User: The target is DUF724 domain-containing protein 4-like, from Camelina sativa.

Target sequence: MTLILYTIKAILIVDVPPPGSGEDIVLPFTKTLDYWKEYELSEFYNRIPQRPHFRPLFYSLGIFREWVALSLTMTFIELTKIVDDIGEDTPRSKLDGYKEASEMLEEHGFDVKAPLSRIKELLSVVKNGLKNIIEEQKGVEKDV

Starting minibinder: DDEDDREEELEILLAFNKFAKGIEEEIRGLLEDLEDIPNDGDDDIEERLEIAQTAEEAAEAFAPSMEPFMEKIRDRDRRRRRRRRRR

In silico complex, binder last:
């Protein structure tokens, strides 16, 4: 029993690199997956220098930390591409989803100020457009 | 067309994140169950071993479970690059 529990803990817990070798940010994992090279070279990832801290992952079991961090990095790249192409005709339900994804990335230290601001701007335009339609209906009723 | 591909890829990535979190929550639950079982009888020992084996199997299967998601995303990226070059 004790050996089994020790073995499971050794599999699930990965040592965090000591501070001082990286100086600025201590990541909750070590990059070992070959996928990082591909996604960190993306023009969308490098548009604004990204230094995500991934601090919420300190509360994750060690074997999950790197994979989730990679998934979030890929999510940032795809969201950046999507936000480049959204407009006033984008459904509100999609804008709400993009906002939620952006807020999740922000929690992990991604700089999402630009995409989040664009999404919030479009959400405001949709709301104001509905107000204008309601005011026009009231005006038509008045004239009748 | 390209907008639909990007949205599908985002959905795949969000599903990937949810799947990984779901597996982690399951393993944490097994580890908590293991800590709550007394270690003083034959039935208790057998139950603890079964839970520990389940947690170990799930942990060892995690990376292989993630590889199909990675392949799906990379295959979609390769198809998009081919379409752009042909334009």
């Amino acid at each position: 029993m004790t050996l089994i529990l020790y073995t499971i803990k050794a599999i699930l817990i990965v040592d965090v690199p000591p501070p001082g070798s990286g100086e600025d940010i201590v990541l909750p994992f070590t990059k070992t997956l070959d996928y990082w090279k591909e996604y960190e070279l993306s023009e969308f990832y490098n548009r604004i220098p990204q230094r995500p801290h991934f601090r919420p992952l300190f509360y994750s079991l060690g074997i999950f930390r790197e994979w989730v961090a990679l998934s979030l990095t890929m999510t940032f790249i795809e969201l950046t591409k999507i936000v480049d192409d959204i407009g006033e005709d984008t459904p509100r339900s999609k804008l709400d989803g993009y906002k939620e994804a952006s807020e999740m990335l922000e929690e992990h230290g991604f700089d999402v100020k630009a995409p989040l601001s664009r999404i919030k701007e479009l959400l405001s335009v949709v709301k104001n457009g509905l107000k204008n339609i309601i005011e026009e209906q009231k005006g038509v009723e008045k004239d009748v | 067309d390209d907008e639909d591909d990007r949205e599908e890829e985002l959905e795949i990535l969000l599903a990937f994140n949810k799947f990984a979190k779901g597996i982690e929550e399951e393993i944490r639950g097994l580890l908590e169950d293991l800590e709550d079982i007394p270690n003083d009888g034959d039935d208790d020992i057998e139950e603890r071993l079964e839970i520990a084996q389940t947690a170990e199997e799930a942990a060892e299967a995690f990376a292989p479970s993630m590889e199909p998601f990675m392949e799906k995303i990379r295959d979609r990226d390769r198809r998009r690059r081919r379409r752009r070059r042909r334009r």

All structures and binding effects here are computed estimates, untested by experiment.

Might E9→Y with L31→V make the starting design, our reference, a weaker binder?

Reply: Yes, it is predicted to be weaker. The binder's E9 lies against the target's E78, an awkward pairing of negative charges, but tyrosine makes no lasting contact in its place. The smaller V31 still touches target L12. Elsewhere, binder F16 leaves target W67 and binder E67 loses its hydrogen bond to target Y35. These losses may outweigh the contacts gained, though neither mutation can be blamed alone.

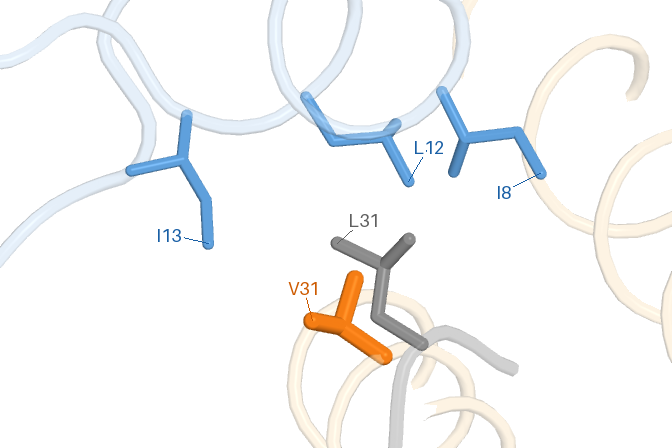
L31→V beside target I8, L12 and I13, with the old side chain gray, the new one orange and target residues blue. Each close-up shows one of several predicted models, with close polar atoms joined by dashes; only those that persist from model to model count as bonds in the text.

User: Can I order L13→K with L31→F without worrying about losing binding?

Reply: No, predicted binding drops. On the binder's first helix, K13 keeps leucine's contacts with the target's M74 and E78, adding T75 and a salt bridge to E78. F31 spreads from target L12 onto I11 and L61. Those gains don't explain the decline, although partly burying a lysine could cost more than its salt bridge returns.

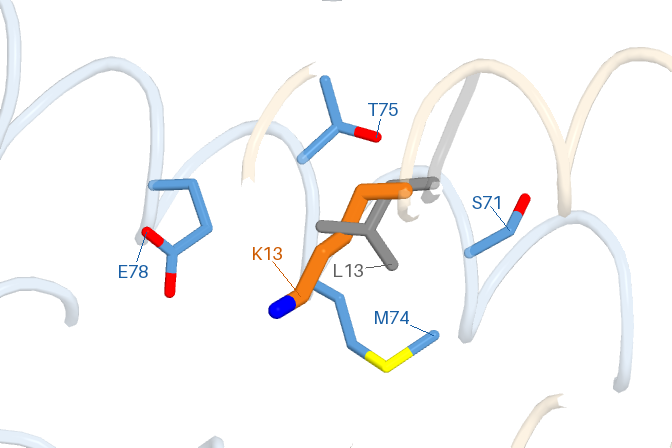
L13→K with target S71, M74, T75 and E78.

User: Identify the impact of E24→H with M66→E on binding strength.

Reply: Predicted strength falls sharply, and no reliable bound arrangement emerges. In the reference, binder E24 hydrogen-bonds to a target loop, at S60 and the backbone of L61, while binder M66 rests on target W67. Histidine may not reproduce those bonds, and glutamate puts a charge against an aromatic surface. Either could be responsible.

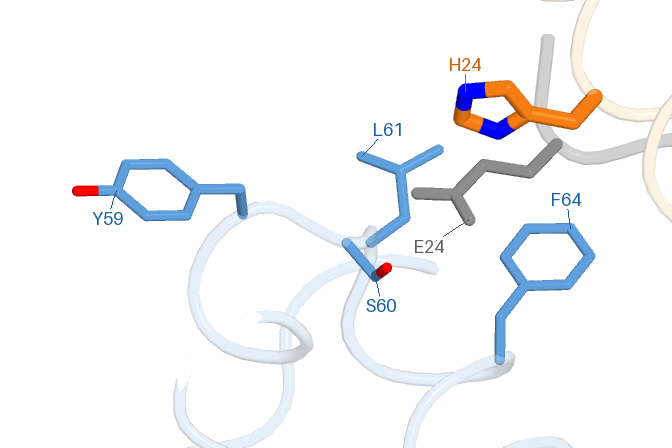
E24→H laid onto the earlier design's pose, with target Y59, S60, L61 and F64.

User: Following R6→A and I27→W, how does the binder compare with the reference?

Reply: It is expected to bind worse. A6 still touches the target's K81 and I82 but gives up arginine's salt bridge to D85. W27 retains isoleucine's contacts with target L12, L61 and F64 and adds I63. The lost bridge, alanine's small surface or tryptophan's bulk could each contribute.

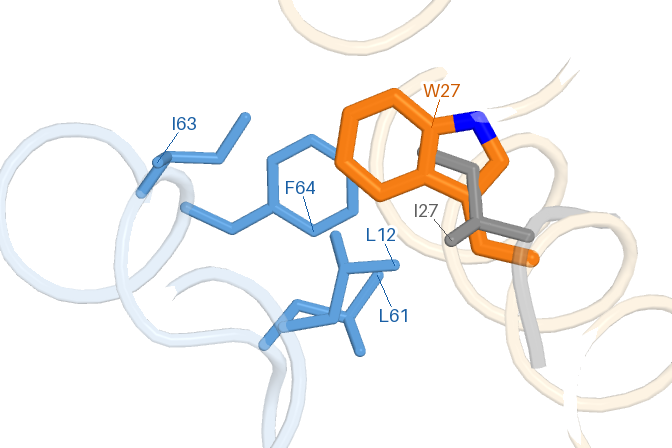
I27→W among target L12, L61, I63 and F64.

User: What's the binding verdict on L31→K with A63→I?

Reply: Indifferent, with no real change predicted, so the reference stays. The binder shifts on the target: position 31 trades target L12 for V14, and position 63 trades W67 for I63 and F64. Binder N17 gains hydrogen bonds to target S71 and T75, while binder E24 loses its bond to S60. The gains and losses appear to cancel.

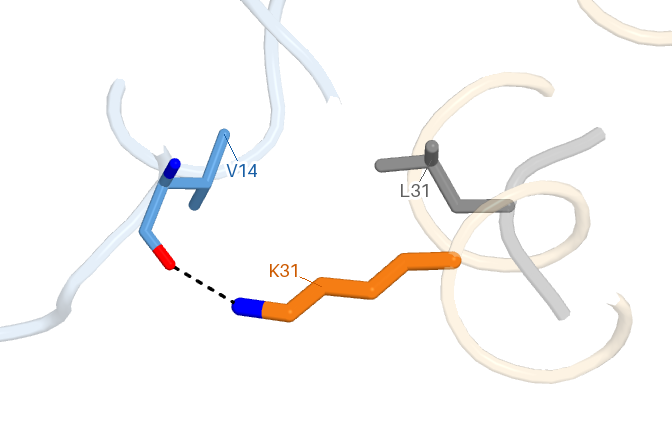
L31→K near target V14, with the old binder laid onto the new pose.

User: Could you tell me whether E24→M with L49→F weakens binding?

Reply: Yes, greatly in the prediction, which cannot place the binder with confidence. Methionine can't match E24's hydrogen bonds to the target's S60 and L61, and phenylalanine adds bulk where binder L49 meets target I4. Both candidates replacing E24 lose a dependable pose, which suggests it is an anchor, but each carries a second mutation.

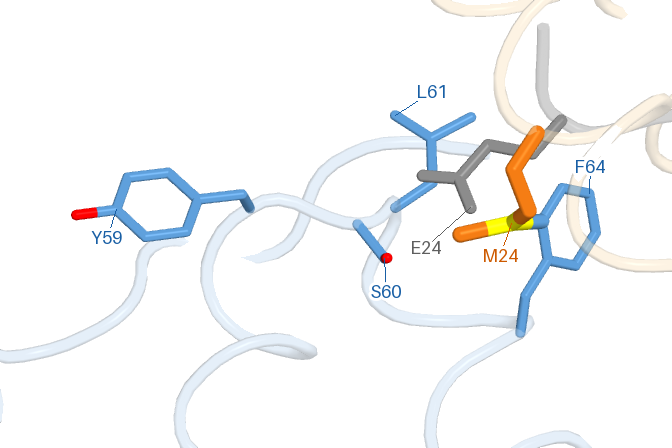
E24→M with target Y59, S60, L61 and F64.

User: Can I order R6→F with I27→L and expect to keep binding?

Reply: Yes, binding is predicted to improve, and this candidate becomes the reference. F6 gives up the salt bridge to the target's D85 but lies against K81 and I82, where a ring may suit the hydrocarbon surface. Since the earlier alanine candidate also lacks that bridge, its loss alone seems not to decide the outcome. L27 keeps target F64 but loses L12 and L61, while binder L34 gains target L5. The credit belongs to the pair.

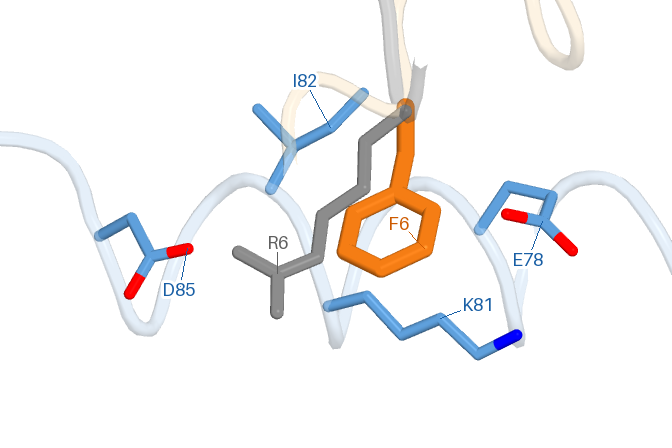
R6→F with target E78, K81, I82 and D85.

User: Identify how L27→I with E56→S affects binding strength.

Reply: Computed strength decreases. Restoring isoleucine recovers contact with the target's L61 alongside F64. On the binder's second helix, E56 has no consistent partner, and serine only grazes target I11. These contacts don't account for the drop, and the accompanying serine prevents a clean comparison of leucine with isoleucine.

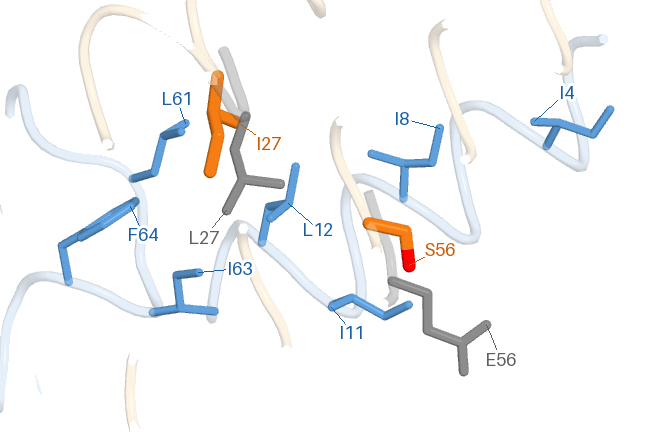
L27→I and E56→S with target I4, I8, I11, L12, L61, I63 and F64.

User: After E7→D and E56→K, how does binding compare with the reference?

Reply: It is predicted to be worse. D7 preserves glutamate's salt bridge to the target's K94 and hydrogen bond to Y98, and K56 newly touches target I8, so the contacts offer no clear cause. Aspartate favors helices less than glutamate, which might matter. Position 56 also changes in the preceding weaker candidate, but never by itself.

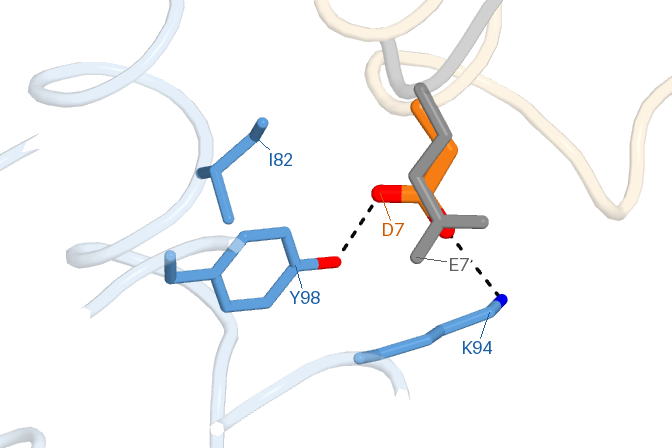
E7→D with target I82, K94 and Y98.

User: What's the verdict on A59→I with E67→Q?

Reply: Predicted binding is essentially unchanged, and neither mutation is kept. Binder A59 just brushes the target's I63, whereas isoleucine settles against both I11 and I63. Q67 exchanges glutamate's hydrogen bond to target Y35 for contact with W67, and binder E71 takes over bonding to Y35. That substitution by a neighbor may be why the pair is tolerated.

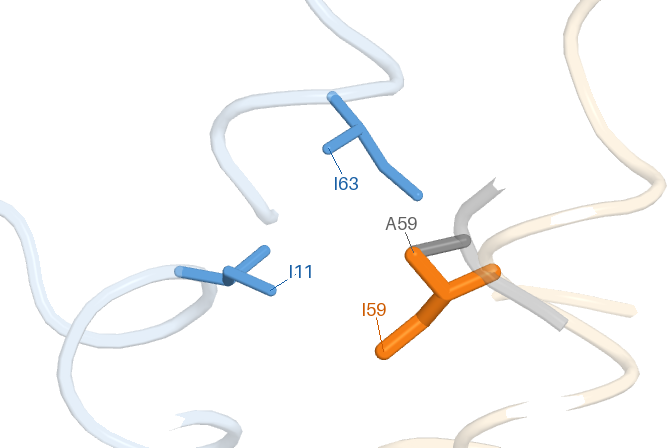
A59→I beside target I11 and I63.

User: I wonder whether F62→W makes this a weaker binder.

Reply: Yes, the prediction is weaker. Both rings pack against the target's F64 and W67, and tryptophan adds a hydrogen bond to the backbone of target I63. However, binder E7 loses its packing on target Y98, and binder D77 comes near the like-charged target E38. The larger ring may disturb the wider fit by more than the new bond repays.

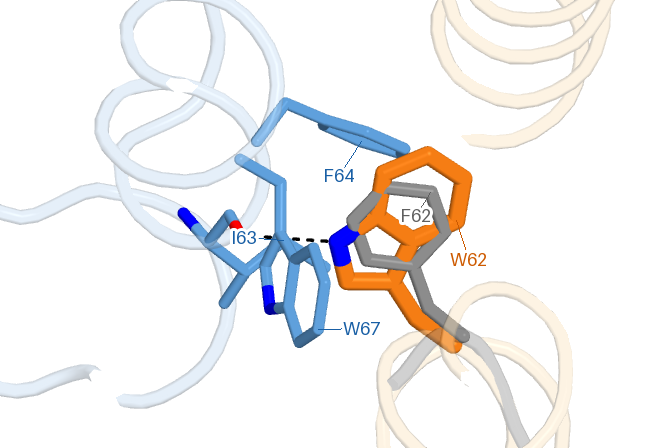
F62→W with target I63, F64 and W67.

User: Can I order N17→I without risking binding?

Reply: Yes, a large improvement is predicted, making this the new reference. Binder N17 only skims the target's V68 and M104, while isoleucine nestles against S71, L72 and M104. A hydrophobic side chain probably suits this largely nonpolar patch better than an amide, which must shed water to enter it. The gain comes from this single mutation, even though binder F16 loses contact with target W67 and S71.

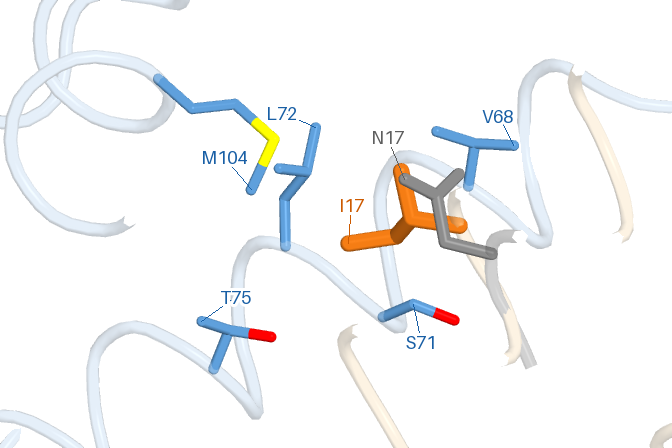
N17→I among target V68, S71, L72, T75 and M104.

User: Identify the impact of E35→D.

Reply: Modeled binding strength is about the same, so E35 stays. The shorter aspartate still touches the target's L5 but no longer forms a salt bridge with K9. That bridge apparently contributes little, perhaps because water competes for both charges.

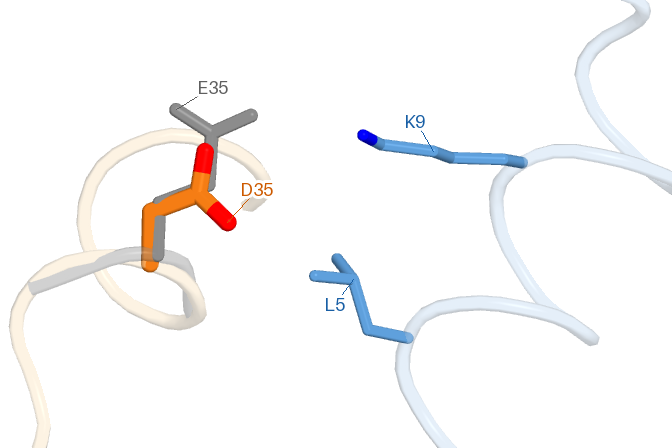
E35→D beside target L5 and K9.

User: With R48→Q, how does the binder compare with the reference?

Reply: It is expected to bind comparably, and the reference stands. Arginine and glutamine both make only glancing contact with the target's T2 and I4. This position seems too peripheral for its charge to matter much.

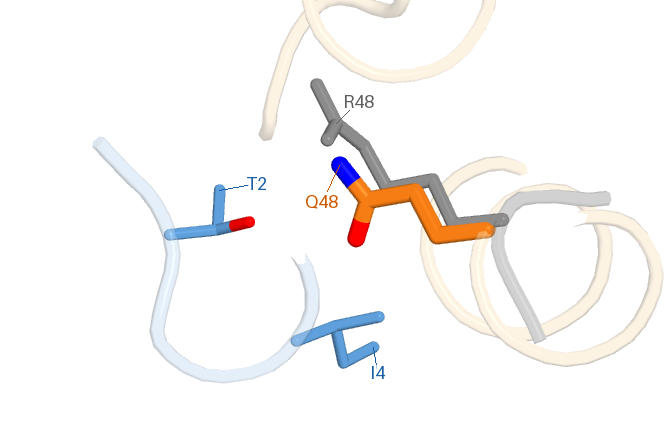
R48→Q near target T2 and I4.

User: What's the binding verdict on M66→K?

Reply: Strongly unfavorable, with much weaker binding predicted. Lysine still reaches the target's W67, as methionine does, but binder A63 loses W67 and binder E56 loses target I11. The likely cost is a charge in a hydrophobic part of the interface. The earlier M66→E candidate fits that reading, and also means its collapse need not come from replacing E24.

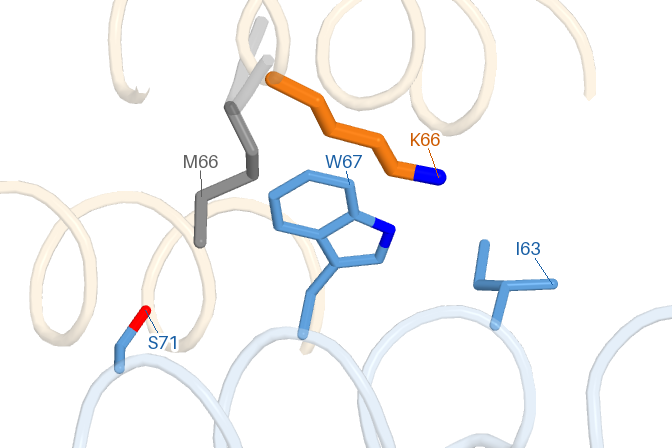
M66→K with target I63, W67 and S71.

User: Might I73→R leave the binder weaker?

Reply: Yes, far weaker by prediction. Binder I73 packs against the target's M74. Arginine keeps that contact and adds a hydrogen bond to Y39 and a salt bridge to E78, but it also approaches the target's positive K81, and binder D77 loses its salt bridge to that lysine. The new polar contacts probably cannot offset the repulsion and the loss of a compact hydrophobic partner for M74.

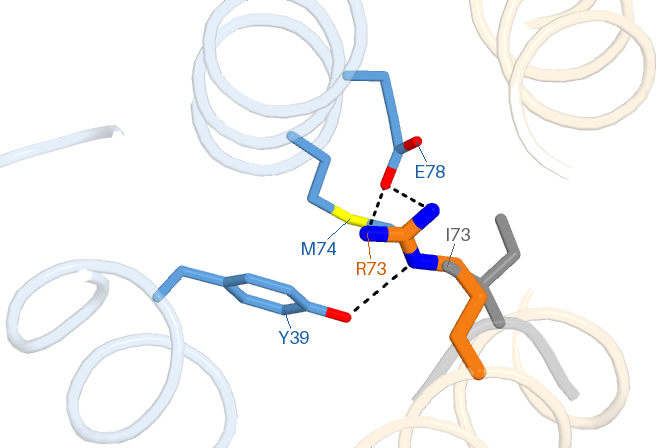
I73→R with target Y39, M74 and E78.

User: Can I order L13→D without fear of losing binding?

Reply: No, predicted binding falls steeply. Binder L13 covers the target's S71 and M74. Aspartate loses S71 and brings a negative charge close to target E78. Repulsion is probably only part of the problem: the earlier lysine candidate forms a salt bridge there and still fares worse, albeit with a second mutation. Both results fit a preference for an uncharged, hydrophobic side chain.

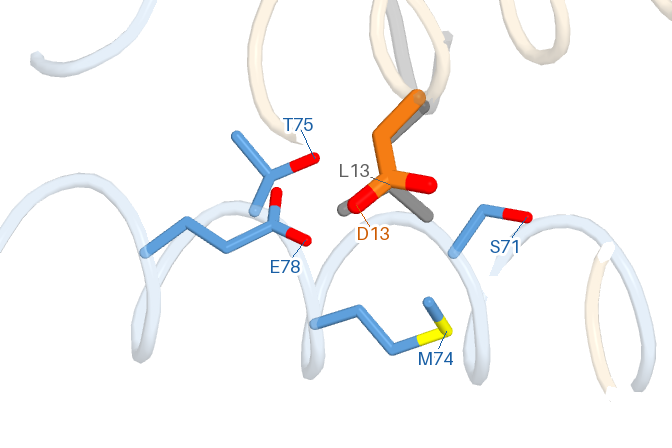
L13→D with target S71, M74, T75 and E78.

User: Which design is best overall, and what does this target want from a binder?

Reply: The best carries R6→F, I27→L and N17→I. It is predicted to bind far better than the start, with a confidently modeled interface.

Its sequence is: DDEDDFEEELEILLAFIKFAKGIEEELRGLLEDLEDIPNDGDDDIEERLEIAQTAEEAAEAFAPSMEPFMEKIRDRDRRRRRRRRRR

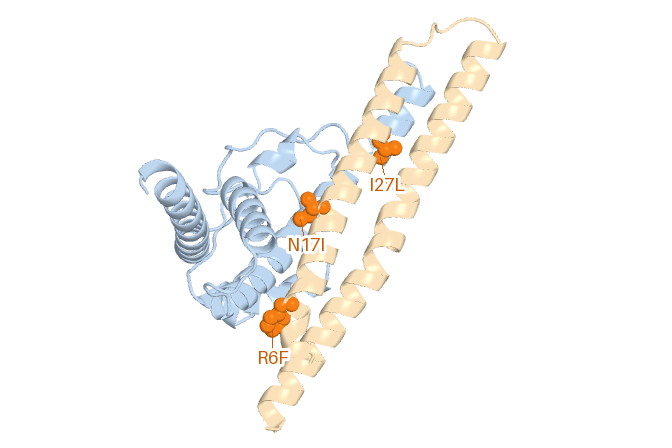
The whole final complex, with the target pale blue, the binder pale orange and side chains that differ from the start as orange spheres.

The predictions favor a hydrophobic face spanning both binder helices. The clearest preferences are isoleucine at 17 against the target's S71, L72 and M104; leucine at 13 and isoleucine at 73 against target M74; methionine at 66 against target W67; and phenylalanine rather than tryptophan at 62 against target F64 and W67. Binder F6, on target K81 and I82, and binder L27, which reaches target L12, L61 and F64 in this design, are supported only as a pair.

Among polar positions, the predictions favor keeping binder E24 for its hydrogen bonds to the target's S60 and L61, though it is never changed alone. Binder positions 35 and 48 tolerate the polar replacements tried. The main thing to avoid is charge at binder positions 13, 66 and 73, even when it offers a salt bridge, because an extra contact here often fails to improve predicted binding.